# Designing a minibinder against a TT1751-like protein

The starting design is an 87-residue minibinder that lays helices 1 and 4 across a TT1751-like protein from Agaricales. They cover a stretch of the target's strand and reach target helices on either side. Everything said here about structure and binding comes from computational predictions, not measurements.

Target sequence: MHNNAKQASTTPADLSTNPPSPTTTMSKSVTNFTGQLVTFTTSVPYAEVITRLETALHKETSSAKWFPAMRAAKSKEDVEKALHDIIGNDDFIYFLQLPMHWVNFFKPGTGSVIVYVIGNPVIAQTMMVEDIRVAFNIPPRILVVGKENGQGTEIHYHLPSAVYAIDDNPALKTAALILDEKLEAFIRKITAESSM

Starting design: SQFEKENQDTLDHIARQLRVILKEVPDDPELVEMVEEILEQLSENLGDAVQGLRELADKTDDPILKMFVQMLLMQLMNVEMSEAAIN

Co-folded model of the target and the binder:
């Protein structure tokens, strides 16, 4: 399926002054795009990756302060200040976690499975104003999978630029590429192996 | 087990967040009673705690509180499912 509308079909002089159709029906459209799944594999044990992850997200401070701060906020500047108070110059705040260990009931031996939902509301708003469909994929989710007996950890996430910027929108693409870099740096930090 | 520890850690986080909510709405006795009941049910009956969160989300007109309660509900539903799978 390919969109060739700019070569089509509509007259160039029609600036959409036509009145709305008097009858509308439900419609469906499908937009194809290519997603990318990023995977990091590390020998760092699962429990240690989780500890590093929660520390880097400021989980304890976020848990204590984010809800009251958001409830009190009256402006974008209030949100920015609250975020800085919690995470300083870091990029991501903790929002929630979803343990998915129930999957082992259906596929024994899968090991530890948890999803963390993380993000940065200031970064998120810059993308949502460009394309509201970004709301479908934010905040970013990271899947953390551990092997039994401390034998290592996998982290997976959908590459933001591949799933947020599905149309040609340069401002959205630029913002999503910056988020790609921040997320990769964050994951590299929590999966870093000892040199020796 | 690691599964049980992470489920319990998530329940502890939910409880902490509910106590933060209590500190934010001390002047609404009906909300306070609902939240305190949910806190009790977290250790007694996860299904009743889930239902309590649904009712709290439906009752409040505060959009920020509603959003946070819905986030807690999502987490608790996953813990409930994970607990059933383990037990």
């Amino acid at each position: 399926m390919h969109n060739n509308a700019k070569q089509a079909s509509t007259t160039p002089a029609d600036l959409s002054t036509n009145p709305p159709s008097p009858t509308t029906t439900m419609s469906k459209s499908v937009t194809n795009f290519t997603g990318q799944l990023v995977t990091f594999t590390t020998s760092v044990p699962y429990a240690e990756v989780i500890t590093r992850l929660e520390t880097a997200l400021h989980k304890e401070t976020s848990s204590a302060k984010w809800f009251p701060a958001m409830r009190a906020a009256k402006s974008k500047e209030d949100v920015e200040k609250a975020l800085h108070d919690i995470i300083g110059n870091d990029d991501f705040i903790y929002f929630l976690q979803l343990p998915m260990h129930w999957v082992n009931f259906f596929k024994p031996g899968t090991g530890s499975v948890i999803v963390y939902v993380i993000g940065n509301p200031v970064i998120a708003q810059t993308m949502m104003v460009e394309d509201i469909r970004v709301a479908f994929n934010i905040p970013p989710r990271i899947l953390v999978v551990g092997k039994e007996n401390g034998q290592g950890t996998e982290i997976h996430y959908h590459l933001p630029s591949a799933v947020y910027a599905i149309d040609d929108n340069p401002a959205l693409k630029t913002a999503a590429l910056i988020l790609d870099e921040k997320l990769e740096a964050f994951i590299r930090k929590i999966t870093a192996e000892s040199s020796m | 087990s690691q599964f049980e520890k992470e489920n319990q850690d998530t329940l502890d986080h939910i409880a902490r967040q509910l106590r933060v909510i209590l500190k934010e709405v001390p002047d609404d006795p009906e909300l306070v009673e609902m939240v305190e009941e949910i806190l009790e049910q977290l250790s007694e009956n996860l299904g009743d705690a889930v239902q309590g969160l649904r009712e709290l989300a439906d009752k409040t007109d505060d959009p920020i509180l509603k959003m946070f309660v819905q986030m807690l509900l999502m987490q608790l539903m996953n813990v409930e499912m994970s607990e059933a799978a383990i037990n």

In the middle, binder Thr10 and Gln75 hydrogen-bond to target Gln97. At one end, binder Glu24, Ile64 and Phe68 gather around target Phe67. At the other, binder Phe3, Glu6, Met81 and Ala85 meet the region around target His101 and Trp102.

## The central strand

Threonine 10 to isoleucine versus the starting design: stronger predicted binding. In helix 1, the threonine hydrogen-bonds to target Gln97 and rests on Pro99, whereas isoleucine packs against both. Nonpolar contact seems to be worth more here than the hydrogen bond, although other contacts also shift, including a new bond from binder Gln75 to target Tyr94. This design becomes the current lead.

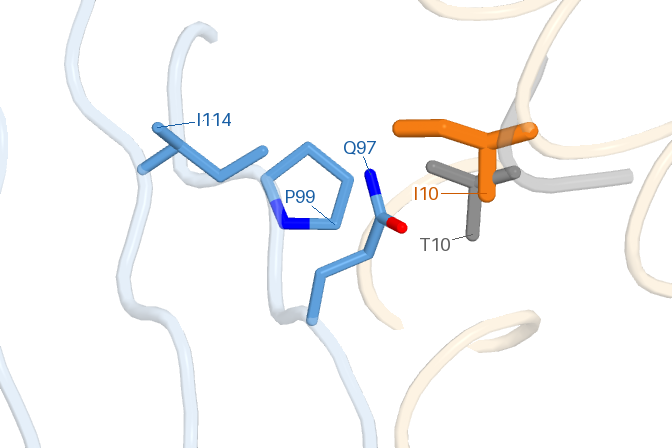
Threonine 10 to isoleucine beside target Gln97 and Pro99, with the old side chain gray, the new one orange and target residues blue. Here and below, any dashes link polar atoms that lie close in one sampled model; the description keeps to bonds found in a majority of the models.

With asparagine 78 to isoleucine, modelled binding comes out weaker than for the current lead. This helix 4 position keeps its contacts with target Leu98 and Pro99 and adds Met100. The extra contact does not explain the loss, though a bulky hydrophobic group may fit poorly here. Asparagine stays.

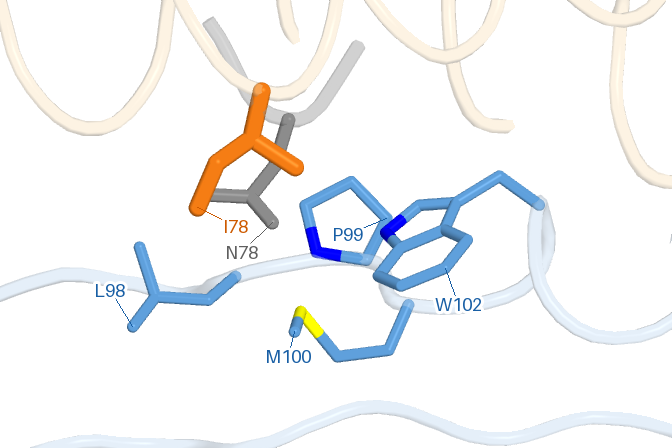
Asparagine 78 to isoleucine, with target Leu98, Pro99 and Met100.

## The helix around target Phe67

As far as predicted binding goes, combining valine 20 to isoleucine, glutamate 24 to leucine and phenylalanine 68 to valine is highly detrimental. Binder Ile20 adds target Ala64 to its contact with Pro68. Binder Leu24 keeps the packing and backbone hydrogen bond but loses the salt bridge to target Arg71, while Val68 offers target Phe67 a much smaller surface. Either the lost charge or the lost ring could be responsible, and none of the substitutions is kept.

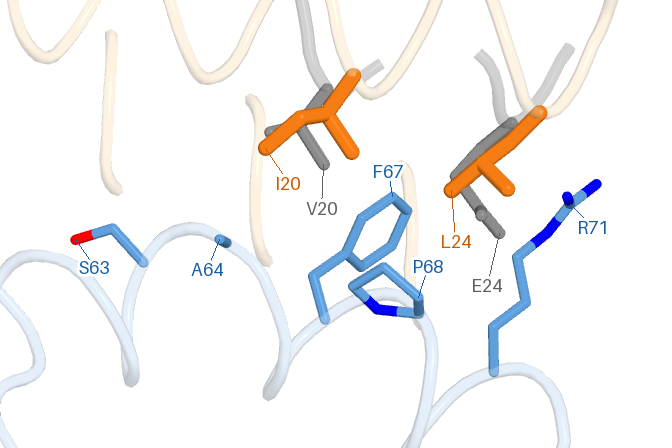
Glutamate 24 to leucine and valine 20 to isoleucine, with target Ala64, Phe67, Pro68 and Arg71.

In the isoleucine 64 to valine variant, computed recognition of the target is about equal to that of the current lead. Both side chains reach from helix 4 to target Phe67, Met70 and Arg71, so the extra carbon appears dispensable. The lead retains isoleucine.

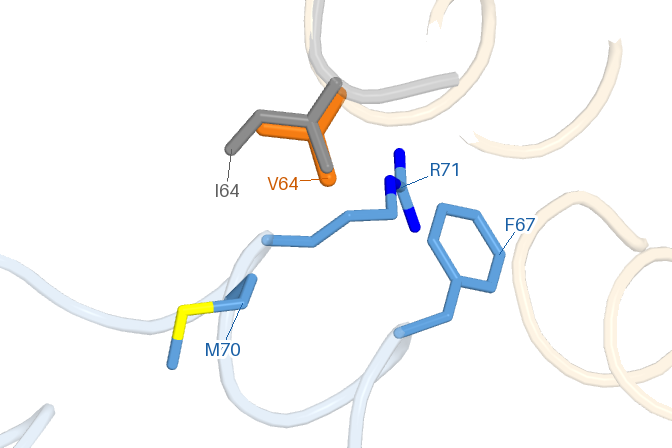
Isoleucine 64 to valine, with target Phe67, Met70 and Arg71.

## Around target Tyr94

If histidine 13 to aspartate is applied to the binder, binding is expected to go up. Aspartate keeps the hydrogen bond to target Ser63 and the contact with Lys59, but leaves Tyr94. Its negative charge may suit the nearby lysine, although no salt bridge is modelled. Binder Gln17 also gains a bond to target Ser63, and binder Ile21 and Phe68 regain contact with target Phe67 and Trp66, respectively. The substitution is carried forward.

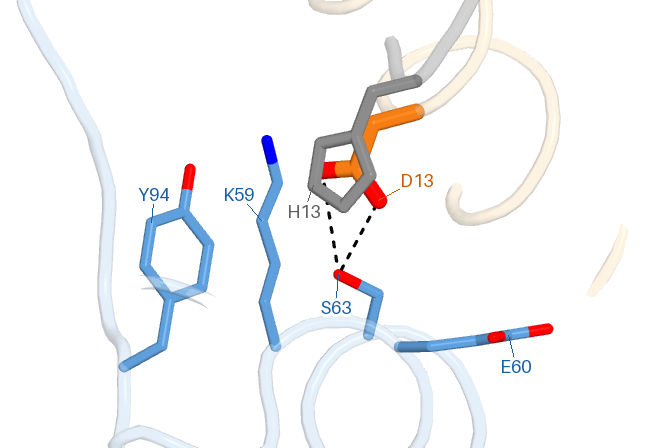
Histidine 13 to aspartate, with target Lys59, Ser63 and Tyr94.

Glutamine 75 to tyrosine versus the current lead: much weaker predicted binding. From helix 4, the glutamine hydrogen-bonds to target Tyr94 and the backbone of Gln97 while lying against Leu96. The variant cannot be placed reliably on the target, so its contacts are unknown. A rigid ring probably cannot reproduce the amide's bonds in that space. Glutamine stays.

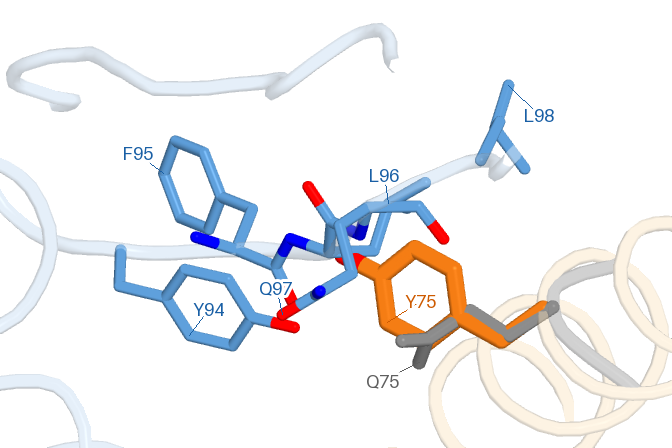
Glutamine 75 to tyrosine, overlaid on the earlier design's pose, with target Tyr94, Leu96 and Gln97.

## From target His101 back along the strand

With glutamate 6 to aspartate, asparagine 78 to serine and alanine 85 to valine, computed binding comes out stronger than for the current lead. Binder Asp6 preserves the hydrogen bonds to target Tyr46 and His101 and adds packing against the histidine. Binder Ser78 still meets target Leu98 and Pro99, and its neighbor Val79 now touches that proline. Binder Val85 extends from target Trp102 to Phe105. Shorter polar side chains may let the helices sit closer, but this design does not separate the effects. All three are kept.

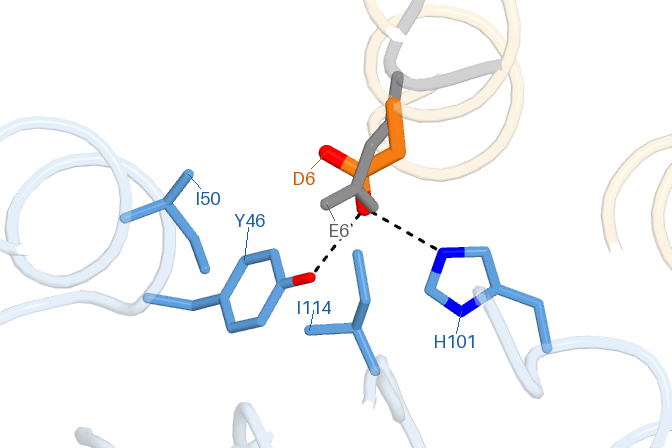
Glutamate 6 to aspartate, with target Tyr46 and His101.

For predicted binding, isoleucine 10 to alanine together with methionine 71 to glycine is beneficial. Alanine still touches target Gln97 and Pro99. The methionine lies on target Phe95 and Leu96, whereas glycine only grazes Leu96. Binder Asp13 gains packing and a hydrogen bond with target Tyr94, but binder Gln75 leaves target Leu96, and binder Asp9 approaches the like charge of target Glu54. Removing bulk may let the binder settle better, though the contacts give no clear explanation. Both substitutions enter the lead.

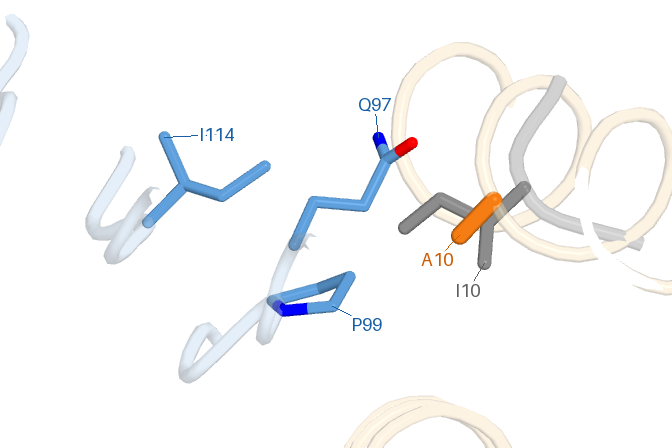
Isoleucine 10 to alanine, with target Gln97 and Pro99.

In the design combining alanine 10 to isoleucine, glutamate 24 to phenylalanine and glutamine 75 to arginine, modelled recognition is far poorer than in the current lead. Position 10 keeps its partners, but binder Phe24 loses the contact with target Phe67 and the salt bridge to Arg71. Binder Arg75 still bonds to target Tyr94, yet gives up the Gln97 backbone and brings positive charge near target Lys59. Binder Asp13 also lets go of target Tyr94. The lost polar pairings are plausible causes, and the design is set aside.

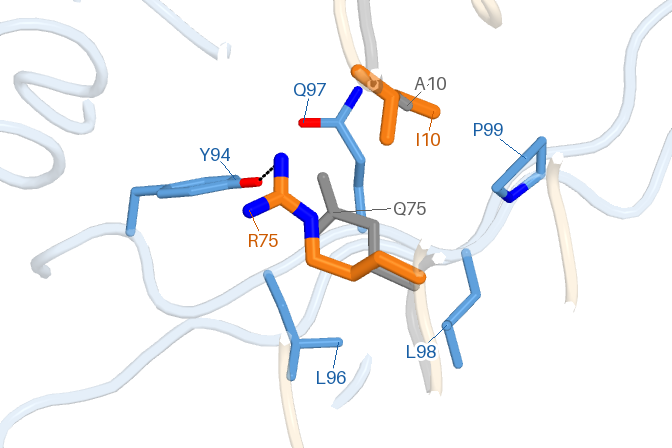
Glutamine 75 to arginine and alanine 10 to isoleucine, with target Tyr94, Leu96, Gln97 and Pro99.

If aspartate 13 to threonine and serine 78 to methionine are applied, binding is predicted to go down. Threonine hydrogen-bonds to target Lys59 in place of Ser63 and Tyr94. Methionine spreads over target Leu98, Pro99 and Met100, but loses the bond that serine now makes to the Pro99 backbone. This echoes the earlier isoleucine at binder position 78, although either substitution could be at fault. Neither is kept.

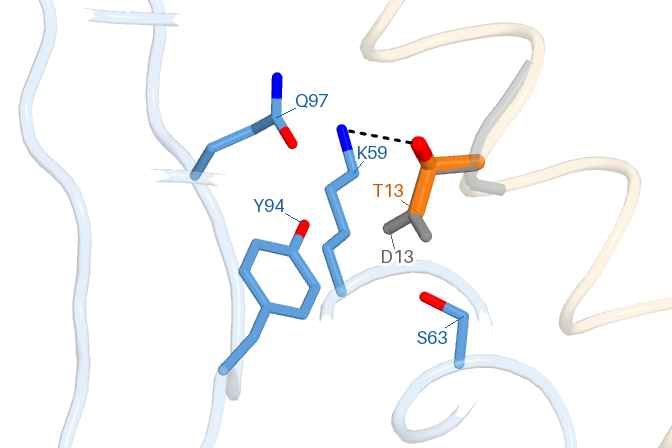
Aspartate 13 to threonine, with target Lys59, Ser63 and Tyr94.

## The aromatic patches at either end

As far as computed binding goes, phenylalanine 68 to tyrosine is detrimental. The phenylalanine sits against target Trp66, Phe67 and Met70. Tyrosine adds a hydrogen bond to Trp66 but loses Met70, suggesting that this oily patch accommodates a hydroxyl poorly. Phenylalanine stays.

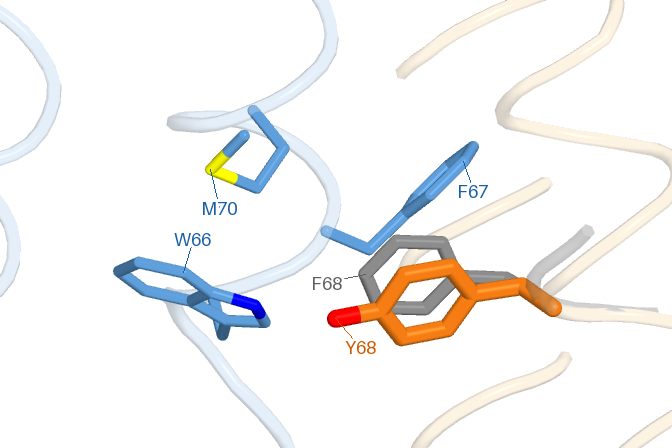
Phenylalanine 68 to tyrosine, with target Trp66, Phe67 and Met70.

With isoleucine 64 to valine, now made in the current lead, predicted binding comes out about equal. Contacts with target Phe67, Met70 and Arg71 again survive the shortening, and the lead is unchanged.

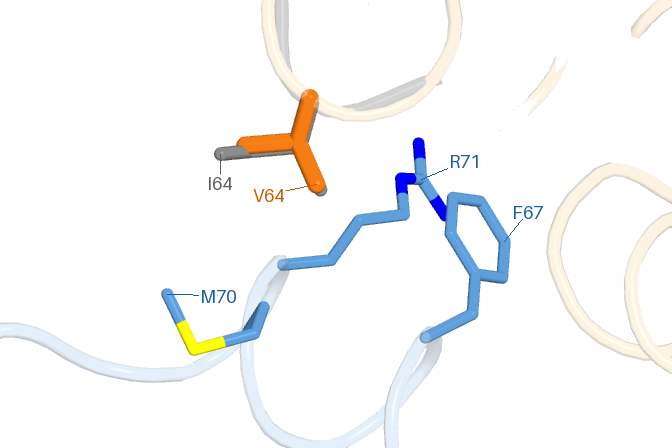
Isoleucine 64 to valine beside target Phe67, Met70 and Arg71.

For modelled binding, valine 85 to alanine is roughly neutral. Valine touches target His101, Trp102 and Phe105, while alanine reaches only Trp102. The earlier triple substitution may therefore owe more to binder Asp6 or Ser78. Valine is retained.

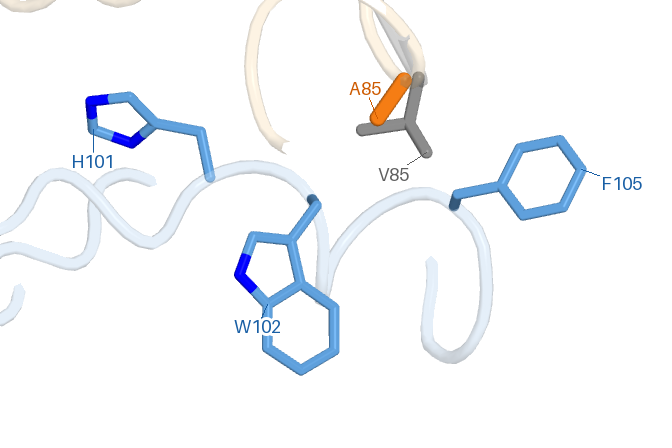
Valine 85 to alanine, with target His101, Trp102 and Phe105.

## Between the strand and target Ser63

In the variant with phenylalanine 68 to arginine and glutamine 75 to methionine, predicted recognition is poorer than in the current lead. Arginine keeps target Phe67 but loses Trp66 and Met70. Methionine lies along target Leu96 and Gln97 without the glutamine's hydrogen bonds. A charge in a nonpolar patch and the loss of polar bonds may both contribute. Neither substitution is kept.

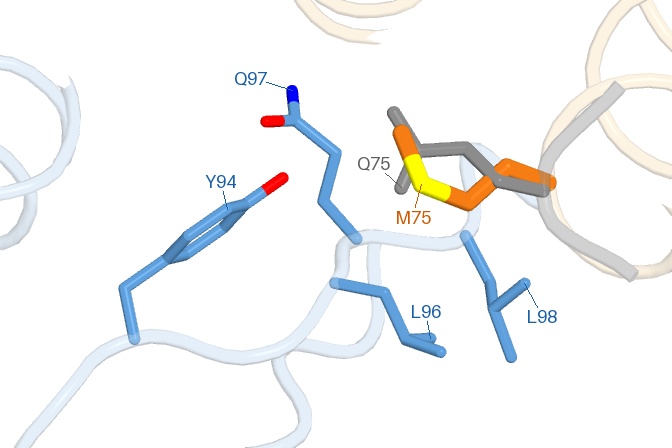
Glutamine 75 to methionine, with target Tyr94, Leu96 and Gln97.

If arginine 16 to phenylalanine and glutamine 17 to arginine are applied to helix 1, binding is expected to rise. Binder Arg16 only skims target Lys59, Glu60 and Ser63, whereas phenylalanine settles on Ser63 and Ala64. Binder Arg17 still touches target Ser63 but moves its hydrogen bond from that serine to the backbone of target Phe95. Ring packing, the longer reach to the strand, or both may explain the gain. Both are kept.

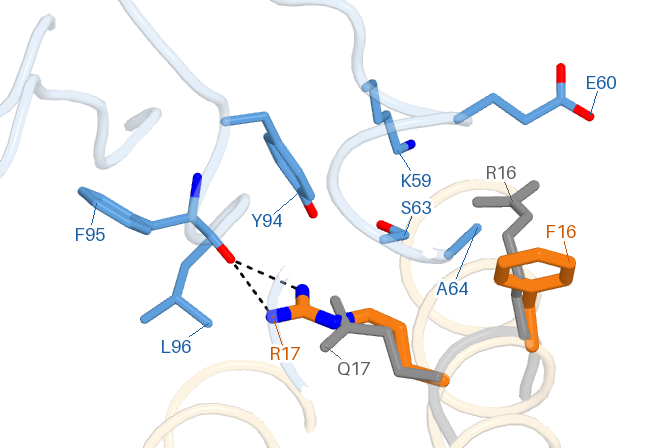
Glutamine 17 to arginine and arginine 16 to phenylalanine, with target Ser63, Ala64 and Phe95.

## The interface as a whole

This last design is the best overall, with far better predicted binding than the start and a confidently modelled interface. It carries Asp6, Ala10, Asp13, Phe16, Arg17, Gly71, Ser78 and Val85.

Final design: SQFEKDNQDALDDIAFRLRVILKEVPDDPELVEMVEEILEQLSENLGDAVQGLRELADKTDDPILKMFVQGLLMQLMSVEMSEAVIN

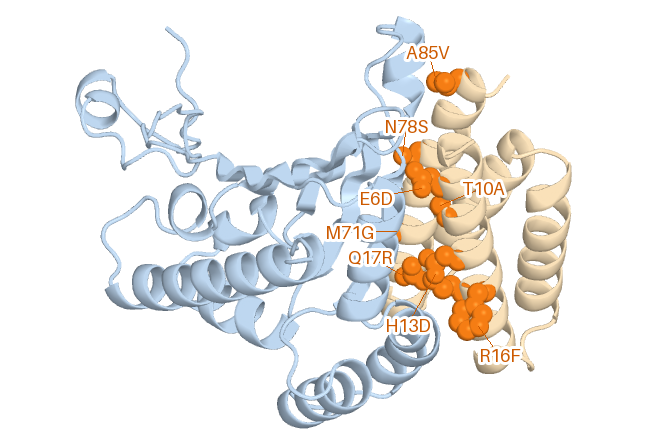
The final complex, with the target pale blue, the binder pale orange and side chains that differ from the start as orange spheres.

The predictions favor hydrogen bonds in the middle of the interface: binder Gln75 to target Tyr94 and the Gln97 backbone, and binder Asp13 to target Ser63 and Tyr94. Around target Phe67, they favor phenylalanine at binder position 68 and probably glutamate at 24, paired with target Arg71. On evidence from combined substitutions, they also favor aspartate at binder position 6, small residues at 10, 71 and 78, and phenylalanine at 16 with arginine at 17. Binder position 64 accepts isoleucine or valine, and 85 accepts valine or alanine.

The predictions disfavor replacing binder Gln75, especially with tyrosine, and putting a polar group at 68 or a bulky hydrophobic residue at 78. Both designs that replace binder Glu24 fare far worse, though each carries other substitutions too.